Interviewer: The target is a bacterial DNA-deoxyinosine glycosylase, with this sequence: MTNPLLFCFEPIADSSSEILILGSMPGRESLAAGQYYANRRNAFWKIMAELLGFDHDSSYDARLHELKTARIALWDVLRSCTRVGSLDAKIETNSITVNDFQSFFNTHNNIHAVFFNGAKAEATYRRYVLPTVGTVPVSYMRLPSTSPAHASLSYEQKLQAWRATFNSVDRNKPI

The starting minibinder is: DDDDDDDDDKELSKILHKILKDLRKIHDILQKILMFLLRQVENGGGNKKIERIFDNFLNIYLSYEVFLDGHVEIIDIVES

The two are predicted to dock like this:
Amino acid sequence: MTNPLLFCFEPIADSSSEILILGSMPGRESLAAGQYYANRRNAFWKIMAELLGFDHDSSYDARLHELKTARIALWDVLRSCTRVGSLDAKIETNSITVNDFQSFFNTHNNIHAVFFNGAKAEATYRRYVLPTVGTVPVSYMRLPSTSPAHASLSYEQKLQAWRATFNSVDRNKPI
Amino acid sequence: DDDDDDDDDKELSKILHKILKDLRKIHDILQKILMFLLRQVENGGGNKKIERIFDNFLNIYLSYEVFLDGHVEIIDIVES
């Protein structure tokens, strides 16, 4: 059995979702745990807990419930990514597949803003997704990555940028 | 002896964190290159050579992130 690992989780969303937070793909700890942003060094859950007023040490299901209550969806750009390892053949294609965003936006038609969690999410979306989706009435905004690999901003600087971005979009309920 | 092992682990941890700083600076540079190549793709009007350059660089970038995660894992082992 040689099925490749899927790098993407099912989206966390429902019909009331208004904001999509979009990463590029799950990290290794997230895949092992089967949970979005499971790496203890990733600031995502700590930031969302502060913005939404919940305990970031609560269970994963409780944290997901808080996001849904706040009308926030989660997903990733890449459905799978395989590295095929022939460096001798510089034309060897490395297969990148993206999630079906046209269908997603059609079924979640209250989403009006997409927040990229980091530059990689934005770059992969604009490269692989944006040419294939029709006109979608969403605002695109980029956030500093919550990944521990991105250490150029302090936690407080990341929190402030995330708060400002959430406050900048049309919201029926303030954050 | 336990005292000697602790001193070696402390010194190794310092070296690994020093290296991590540089690895993160390189990561920032690779990200800037990725965004530059994205702009070339967007301005290239469907130029397949430019698109292939972006796609290959994205794979390099993803591989570097796996390497960076591995370096952090080594630090975790040393500090455990």

Designer: All structures and binding changes here are computed, not measured, and reflect how a prediction model rates each variant's interface.

Interviewer: What does R24Q do in the binder's first helix?

Designer: It leaves predicted binding essentially unchanged. Binder Arg24 hydrogen-bonds to the backbone of target Pro148 and rests against Ala151. Glutamine keeps only the Ala151 contact, while binder Glu79 gains a salt bridge with target Arg41, which may compensate. The starting design remains the running best.

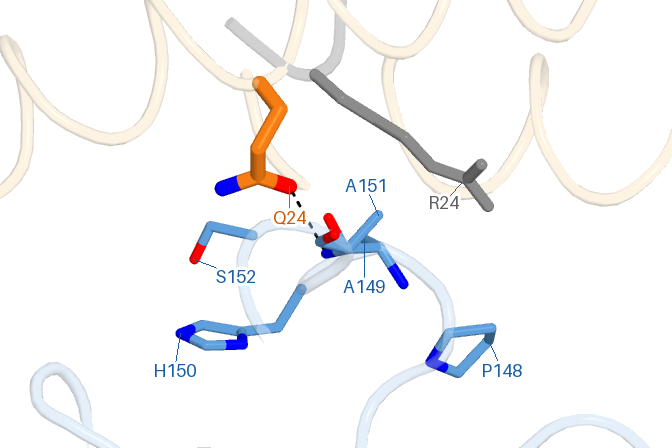
R24Q beside target Pro148 to Ser152, with the old side chain gray, the new one orange and target residues blue. Here and below, any dashes link polar atoms that lie close in one sampled model; the text counts only contacts that most of the models share.

Interviewer: And D55Y, in the second helix?

Designer: That mutant is a far poorer predicted binder. Binder Asp55 forms a salt bridge with target Arg127 and both touches and hydrogen-bonds to Tyr128. With tyrosine, the binder adopts a different pose, placing this residue against target Phe7, Leu31 and the stretch from Met25 to Arg28. A bulky, neutral ring apparently cannot fill the small acid's role.

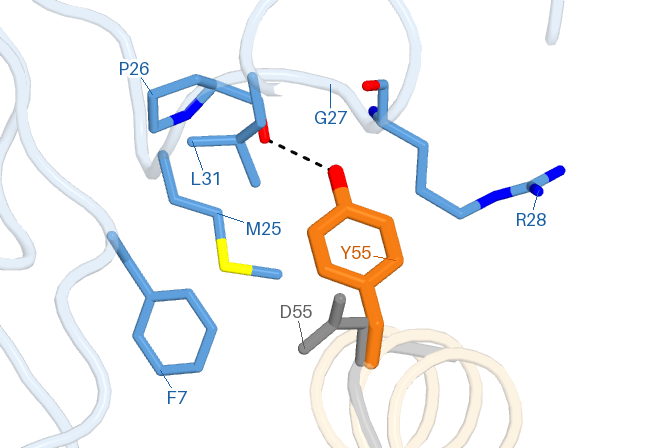
D55Y near target Phe7, Met25 to Arg28 and Leu31, with the old binder overlaid on the new pose.

Interviewer: What about L68A, further along that helix?

Designer: It is predicted to destabilize the complex severely. Binder Leu68 lies against target Ala149, and with alanine the model cannot place the binder reliably. Leucine's hydrophobic bulk may support the interface, the binder's own fold, or both.

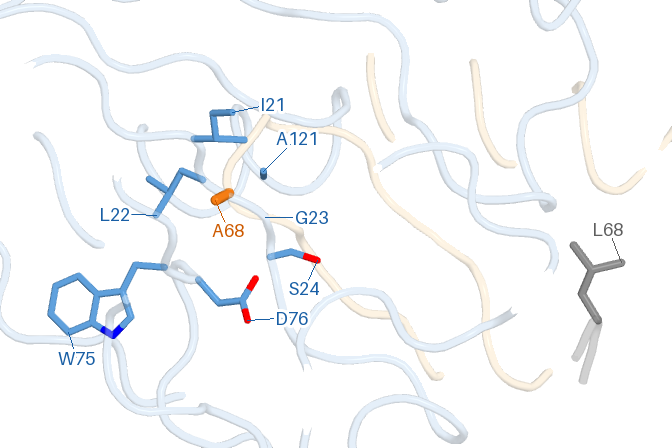
L68A overlaid on the earlier design's pose, with target Ile21 to Ser24, Trp75, Asp76 and Ala121 drawn.

Interviewer: How does D55S fare?

Designer: The swap is predicted to be very damaging. Binder Ser55 still hydrogen-bonds to target Tyr128, but loses aspartate's packing there and its salt bridge with Arg127. Since small serine and large tyrosine both do badly, the negative charge probably matters.

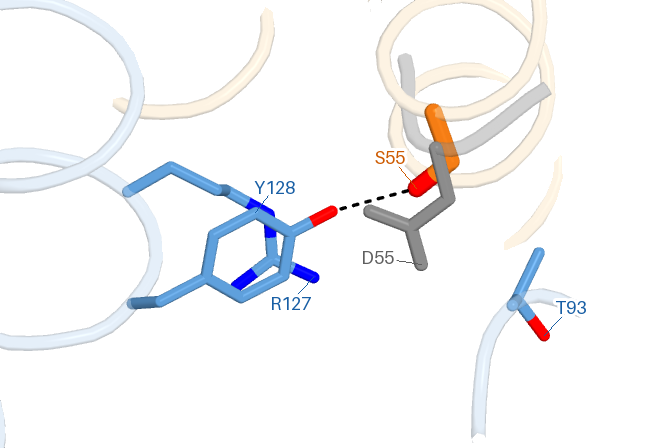
D55S with target Thr93, Arg127 and Tyr128.

Interviewer: What happens with R52N, also in the second helix?

Designer: It is predicted to be tolerated, with no gain. Neither arginine nor asparagine at binder position 52 makes lasting contact with the target, so removing this charge appears to matter little. Arg52 stays.

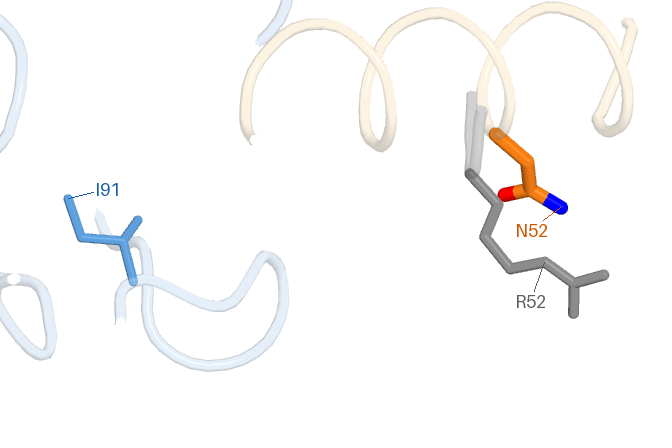
R52N with target Ile91.

Interviewer: And E65Y, on the same helix?

Designer: This gives a much poorer predicted binder. Binder Glu65 lies along target Lys120 and pairs with its charge. Tyrosine still touches Lys120 and reaches Met25 and Gly27, but cannot form the salt bridge. Binder Leu62, Ser63 and Val72 pick up contacts, while Leu58 leaves target Thr124. The added packing does not seem to repay the lost charge pair and the rearrangement.

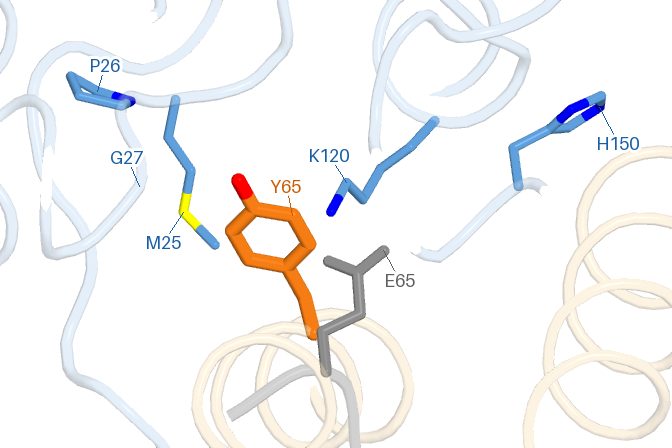
E65Y with target Met25 to Gly27, Lys120 and His150.

Interviewer: What does V72M do, late in the second helix?

Designer: It is predicted to stabilize the complex. Binder Val72 only grazes target Arg41, whereas methionine settles against Pro148. Its longer, flexible side chain plausibly spans a gap that valine cannot, reaching the nonpolar proline ring. This mutant becomes the running best.

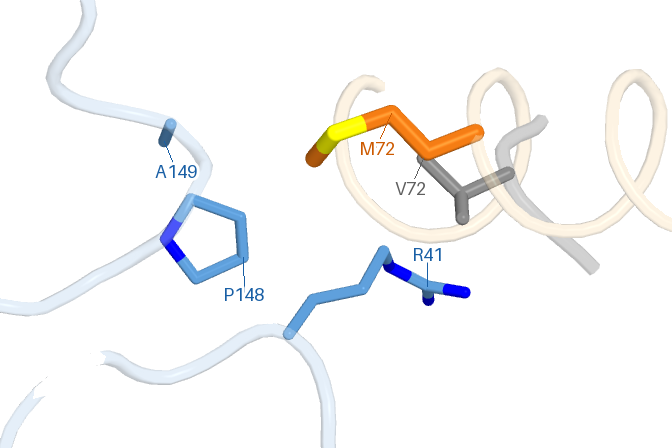
V72M with target Arg41, Pro148 and Ala149.

Interviewer: With Met72 in place, what about L38Y in the first helix?

Designer: The prediction is that it destabilizes the complex badly. Binder Leu38 nestles against target Ala123, Arg126 and Arg127, where the arginines' hydrocarbon stems can suit an aliphatic side chain. With tyrosine, no dependable binding arrangement emerges. The ring may be too large for that space.

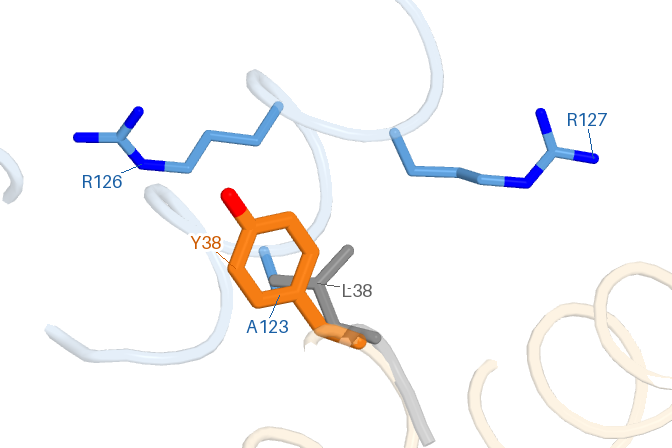
L38Y with target Ala123, Arg126 and Arg127.

Interviewer: How does E65A compare with the running best?

Designer: It is a poorer predicted binder. Binder Ala65 hardly reaches target Lys120, giving up glutamate's salt bridge and most of its packing. Binder His27 also loses contact with target Ala149, although a like-charge approach between binder Glu73 and target Glu29 disappears. Both replacements at position 65 remove the acid, which suggests that Lys120 favors a negative partner.

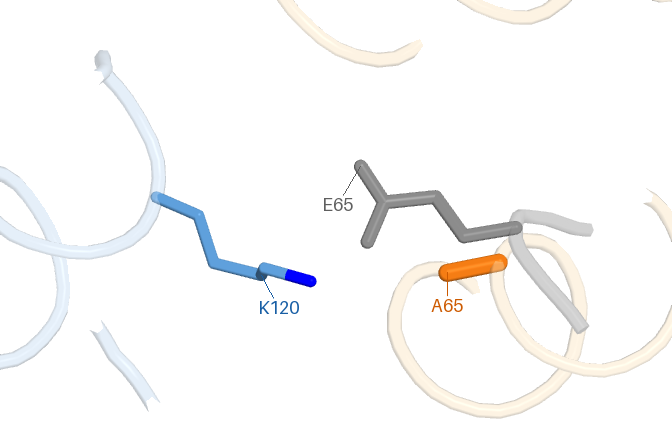
E65A with target Lys120.

Interviewer: What does R24Q do on the Met72 background?

Designer: Here it is predicted to be advantageous. Binder Gln24 keeps both the hydrogen bond to target Pro148's backbone and the contact with Ala151, just as arginine has them. The contacts therefore don't explain the gain, though the earlier glutamine mutant lacks that bond, and Met72 beside the same proline may help preserve it. The running best now carries V72M+R24Q.

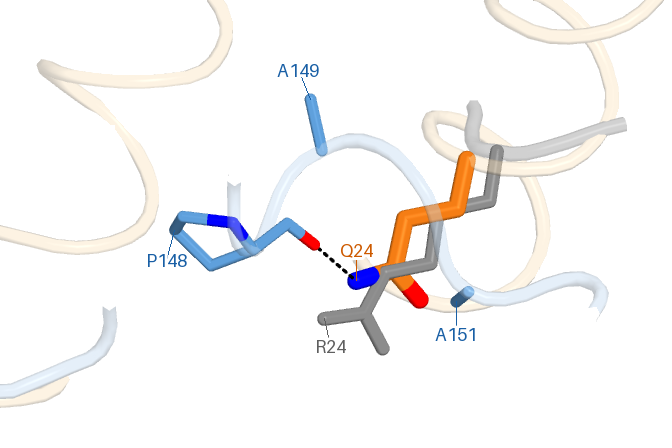
R24Q with target Pro148, Ala149 and Ala151.

Interviewer: And D9N, near the binder's amino terminus?

Designer: Predicted binding stays about level. Binder position 9 has no persistent target partner as either aspartate or asparagine, so its charge seems to have little bearing on the interface. The swap is not kept.

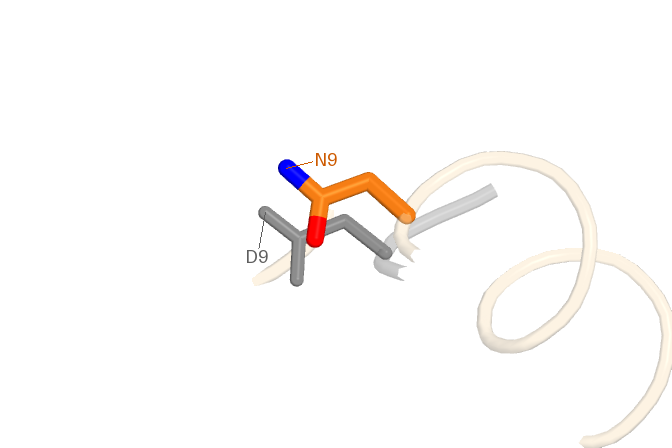
D9N, with no target residue close enough to be drawn.

Interviewer: What comes of N59L, in the middle of the second helix?

Designer: The swap is predicted to be neutral. Binder Asn59 touches target Thr93, while leucine meets Ile91, Glu92 and Ile96 instead. Binder Phe54 and Leu62 also gain contacts with target Ala123 and Met25. Leucine suits the isoleucines chemically, yet the extra contact brings no clear benefit, and Asn59 stays.

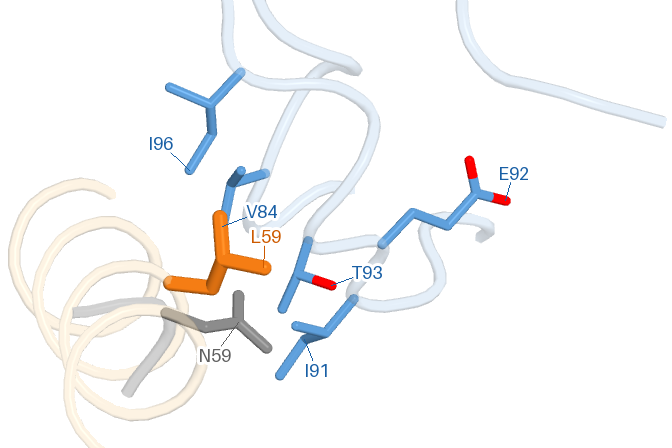
N59L with target Val84, Ile91 to Thr93 and Ile96.

Interviewer: How about Q24W?

Designer: It is predicted to destabilize the complex. Binder Trp24 keeps the contact with target Ala151 but loses glutamine's hydrogen bond to Pro148, and binder Met72 comes away from target Arg41. The first R24Q mutant loses that bond at no net cost, so tryptophan's bulk may also contribute.

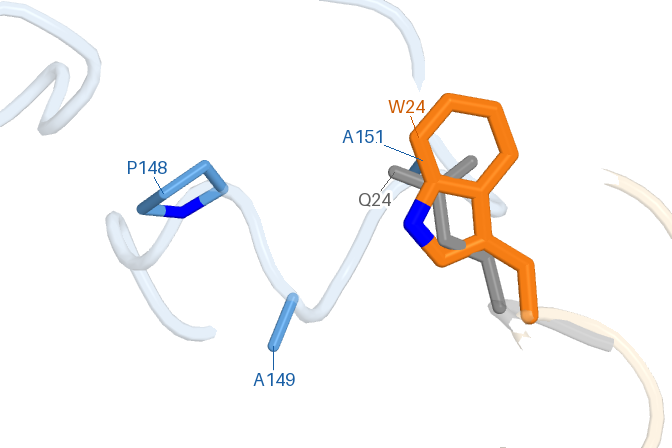
Q24W with target Pro148, Ala149 and Ala151.

Interviewer: And D69E, in the second helix?

Designer: It is predicted to be tolerated, without improving anything. Binder Asp69 has no regular target contact, and the longer glutamate just brushes Gly27 and Arg28 without forming a salt bridge. Binder Asp76 also comes near target Glu29, a pairing of like charges. The running best is unchanged.

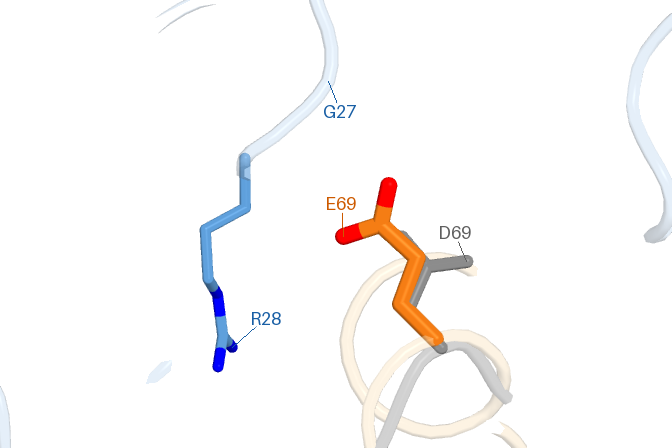
D69E with target Gly27 and Arg28.

Interviewer: What is the effect of E42A, late in the first helix?

Designer: The mutant is a poorer predicted binder. Binder Glu42 forms a salt bridge with target Arg126, whereas the short, uncharged alanine is out of reach of the target. Binder Phe54 gains contact with target Ala123, but that apparently cannot make up for the missing charge pair.

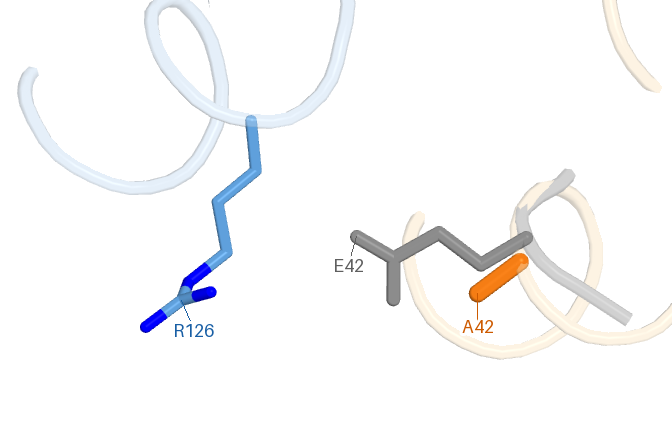
E42A with target Arg126.

Interviewer: What about E73W, late in the second helix?

Designer: It is predicted to be highly damaging. Binder Glu73 forms a salt bridge with target Arg28 in the starting design, but only skims it in the running best. Tryptophan finds no stable partner, although binder Phe54 gains contact with target Ala123 and binder Glu79 pairs with target Arg41. These changes don't account for so large a drop, though losing an acid near Arg28 may play a part.

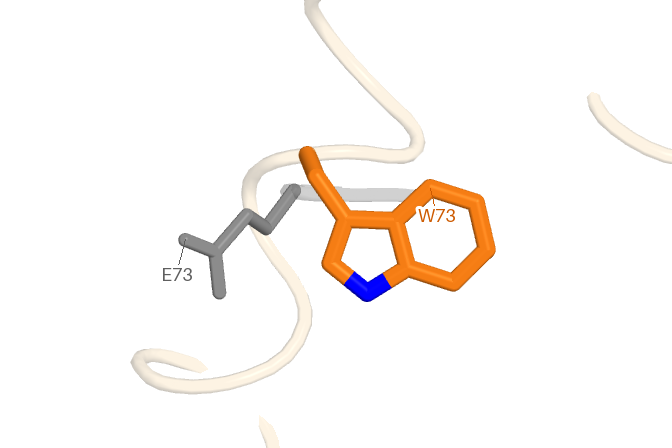
E73W, with the old binder overlaid on the new pose and no target residue close enough to be drawn.

Interviewer: How does N59R do?

Designer: It is neither a better nor a poorer predicted binder. Arginine trades binder Asn59's contact with target Thr93 for glancing ones with Asn94 and Ile96, and binder Phe54 again meets target Ala123. With amide, hydrophobic and basic side chains performing alike, position 59 looks permissive. Asparagine is retained.

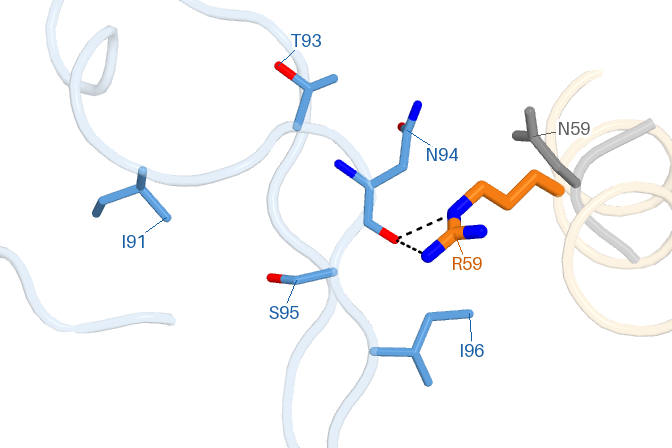
N59R with target Ile91 and Thr93 to Ile96.

Interviewer: And D55S, with Gln24 and Met72 present?

Designer: It is predicted to be damaging, though less severely than in the starting design. Binder Ser55 makes only faint contact with target Thr93 and Tyr128, losing both the Arg127 salt bridge and the Tyr128 hydrogen bond. The contacts don't explain the milder penalty, but both backgrounds favor aspartate, which stays.

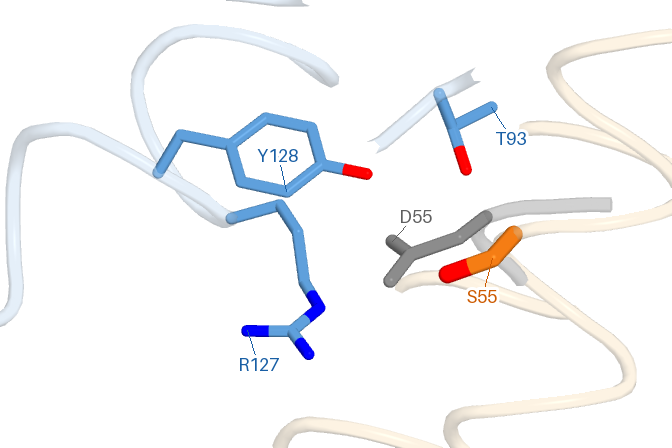
D55S with target Thr93, Arg127 and Tyr128.

Interviewer: Which design comes out best overall?

Designer: It is the one with V72M+R24Q, a far better predicted binder than the start, with a confidently modelled interface.

Its sequence is: DDDDDDDDDKELSKILHKILKDLQKIHDILQKILMFLLRQVENGGGNKKIERIFDNFLNIYLSYEVFLDGHMEIIDIVES

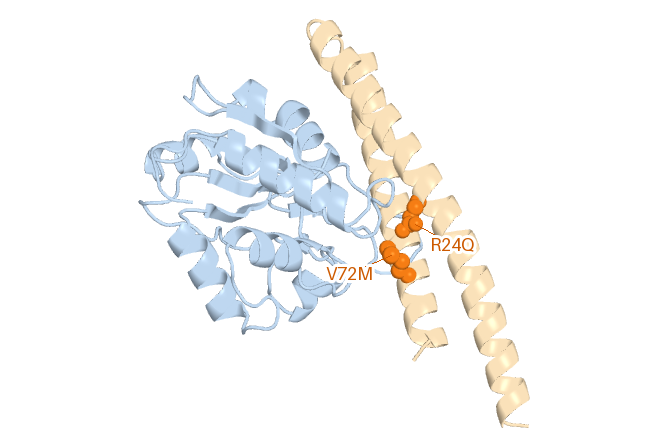
The whole final complex, with the target pale blue, the binder pale orange and the side chains that differ from the start as orange spheres.

Interviewer: So what does this target want from a binder?

Designer: The predictions favor acids facing its basic residues. Binder Asp55 pairs with target Arg127 and hydrogen-bonds to Tyr128, binder Glu65 pairs with target Lys120, and binder Glu42 with target Arg126. Every replacement of these lowers predicted binding. Binder Glu73 is also worth keeping, for less clear reasons, and binder Asp76 bridges to target Arg40 and Arg41, though no swap tests it.

They also favor well-fitted nonpolar side chains. Binder Leu38 sits against target Ala123, Arg126 and Arg127, with the untested Leu34, Met35, Phe54, Leu58, Tyr61 and Leu62 of the binder covering more of that target helix. At the target loop from Pro148 to Ala151, the preferred binder residues are Leu68, the long and flexible Met72 and, with that methionine present, the hydrogen-bonding Gln24.

The changes to avoid are neutralizing those interface acids, shrinking Leu68, and placing large aromatic rings at binder positions 24, 38, 55, 65 or 73. Binder positions 9, 52, 59 and 69 accept the swaps tried, but offer no predicted gain.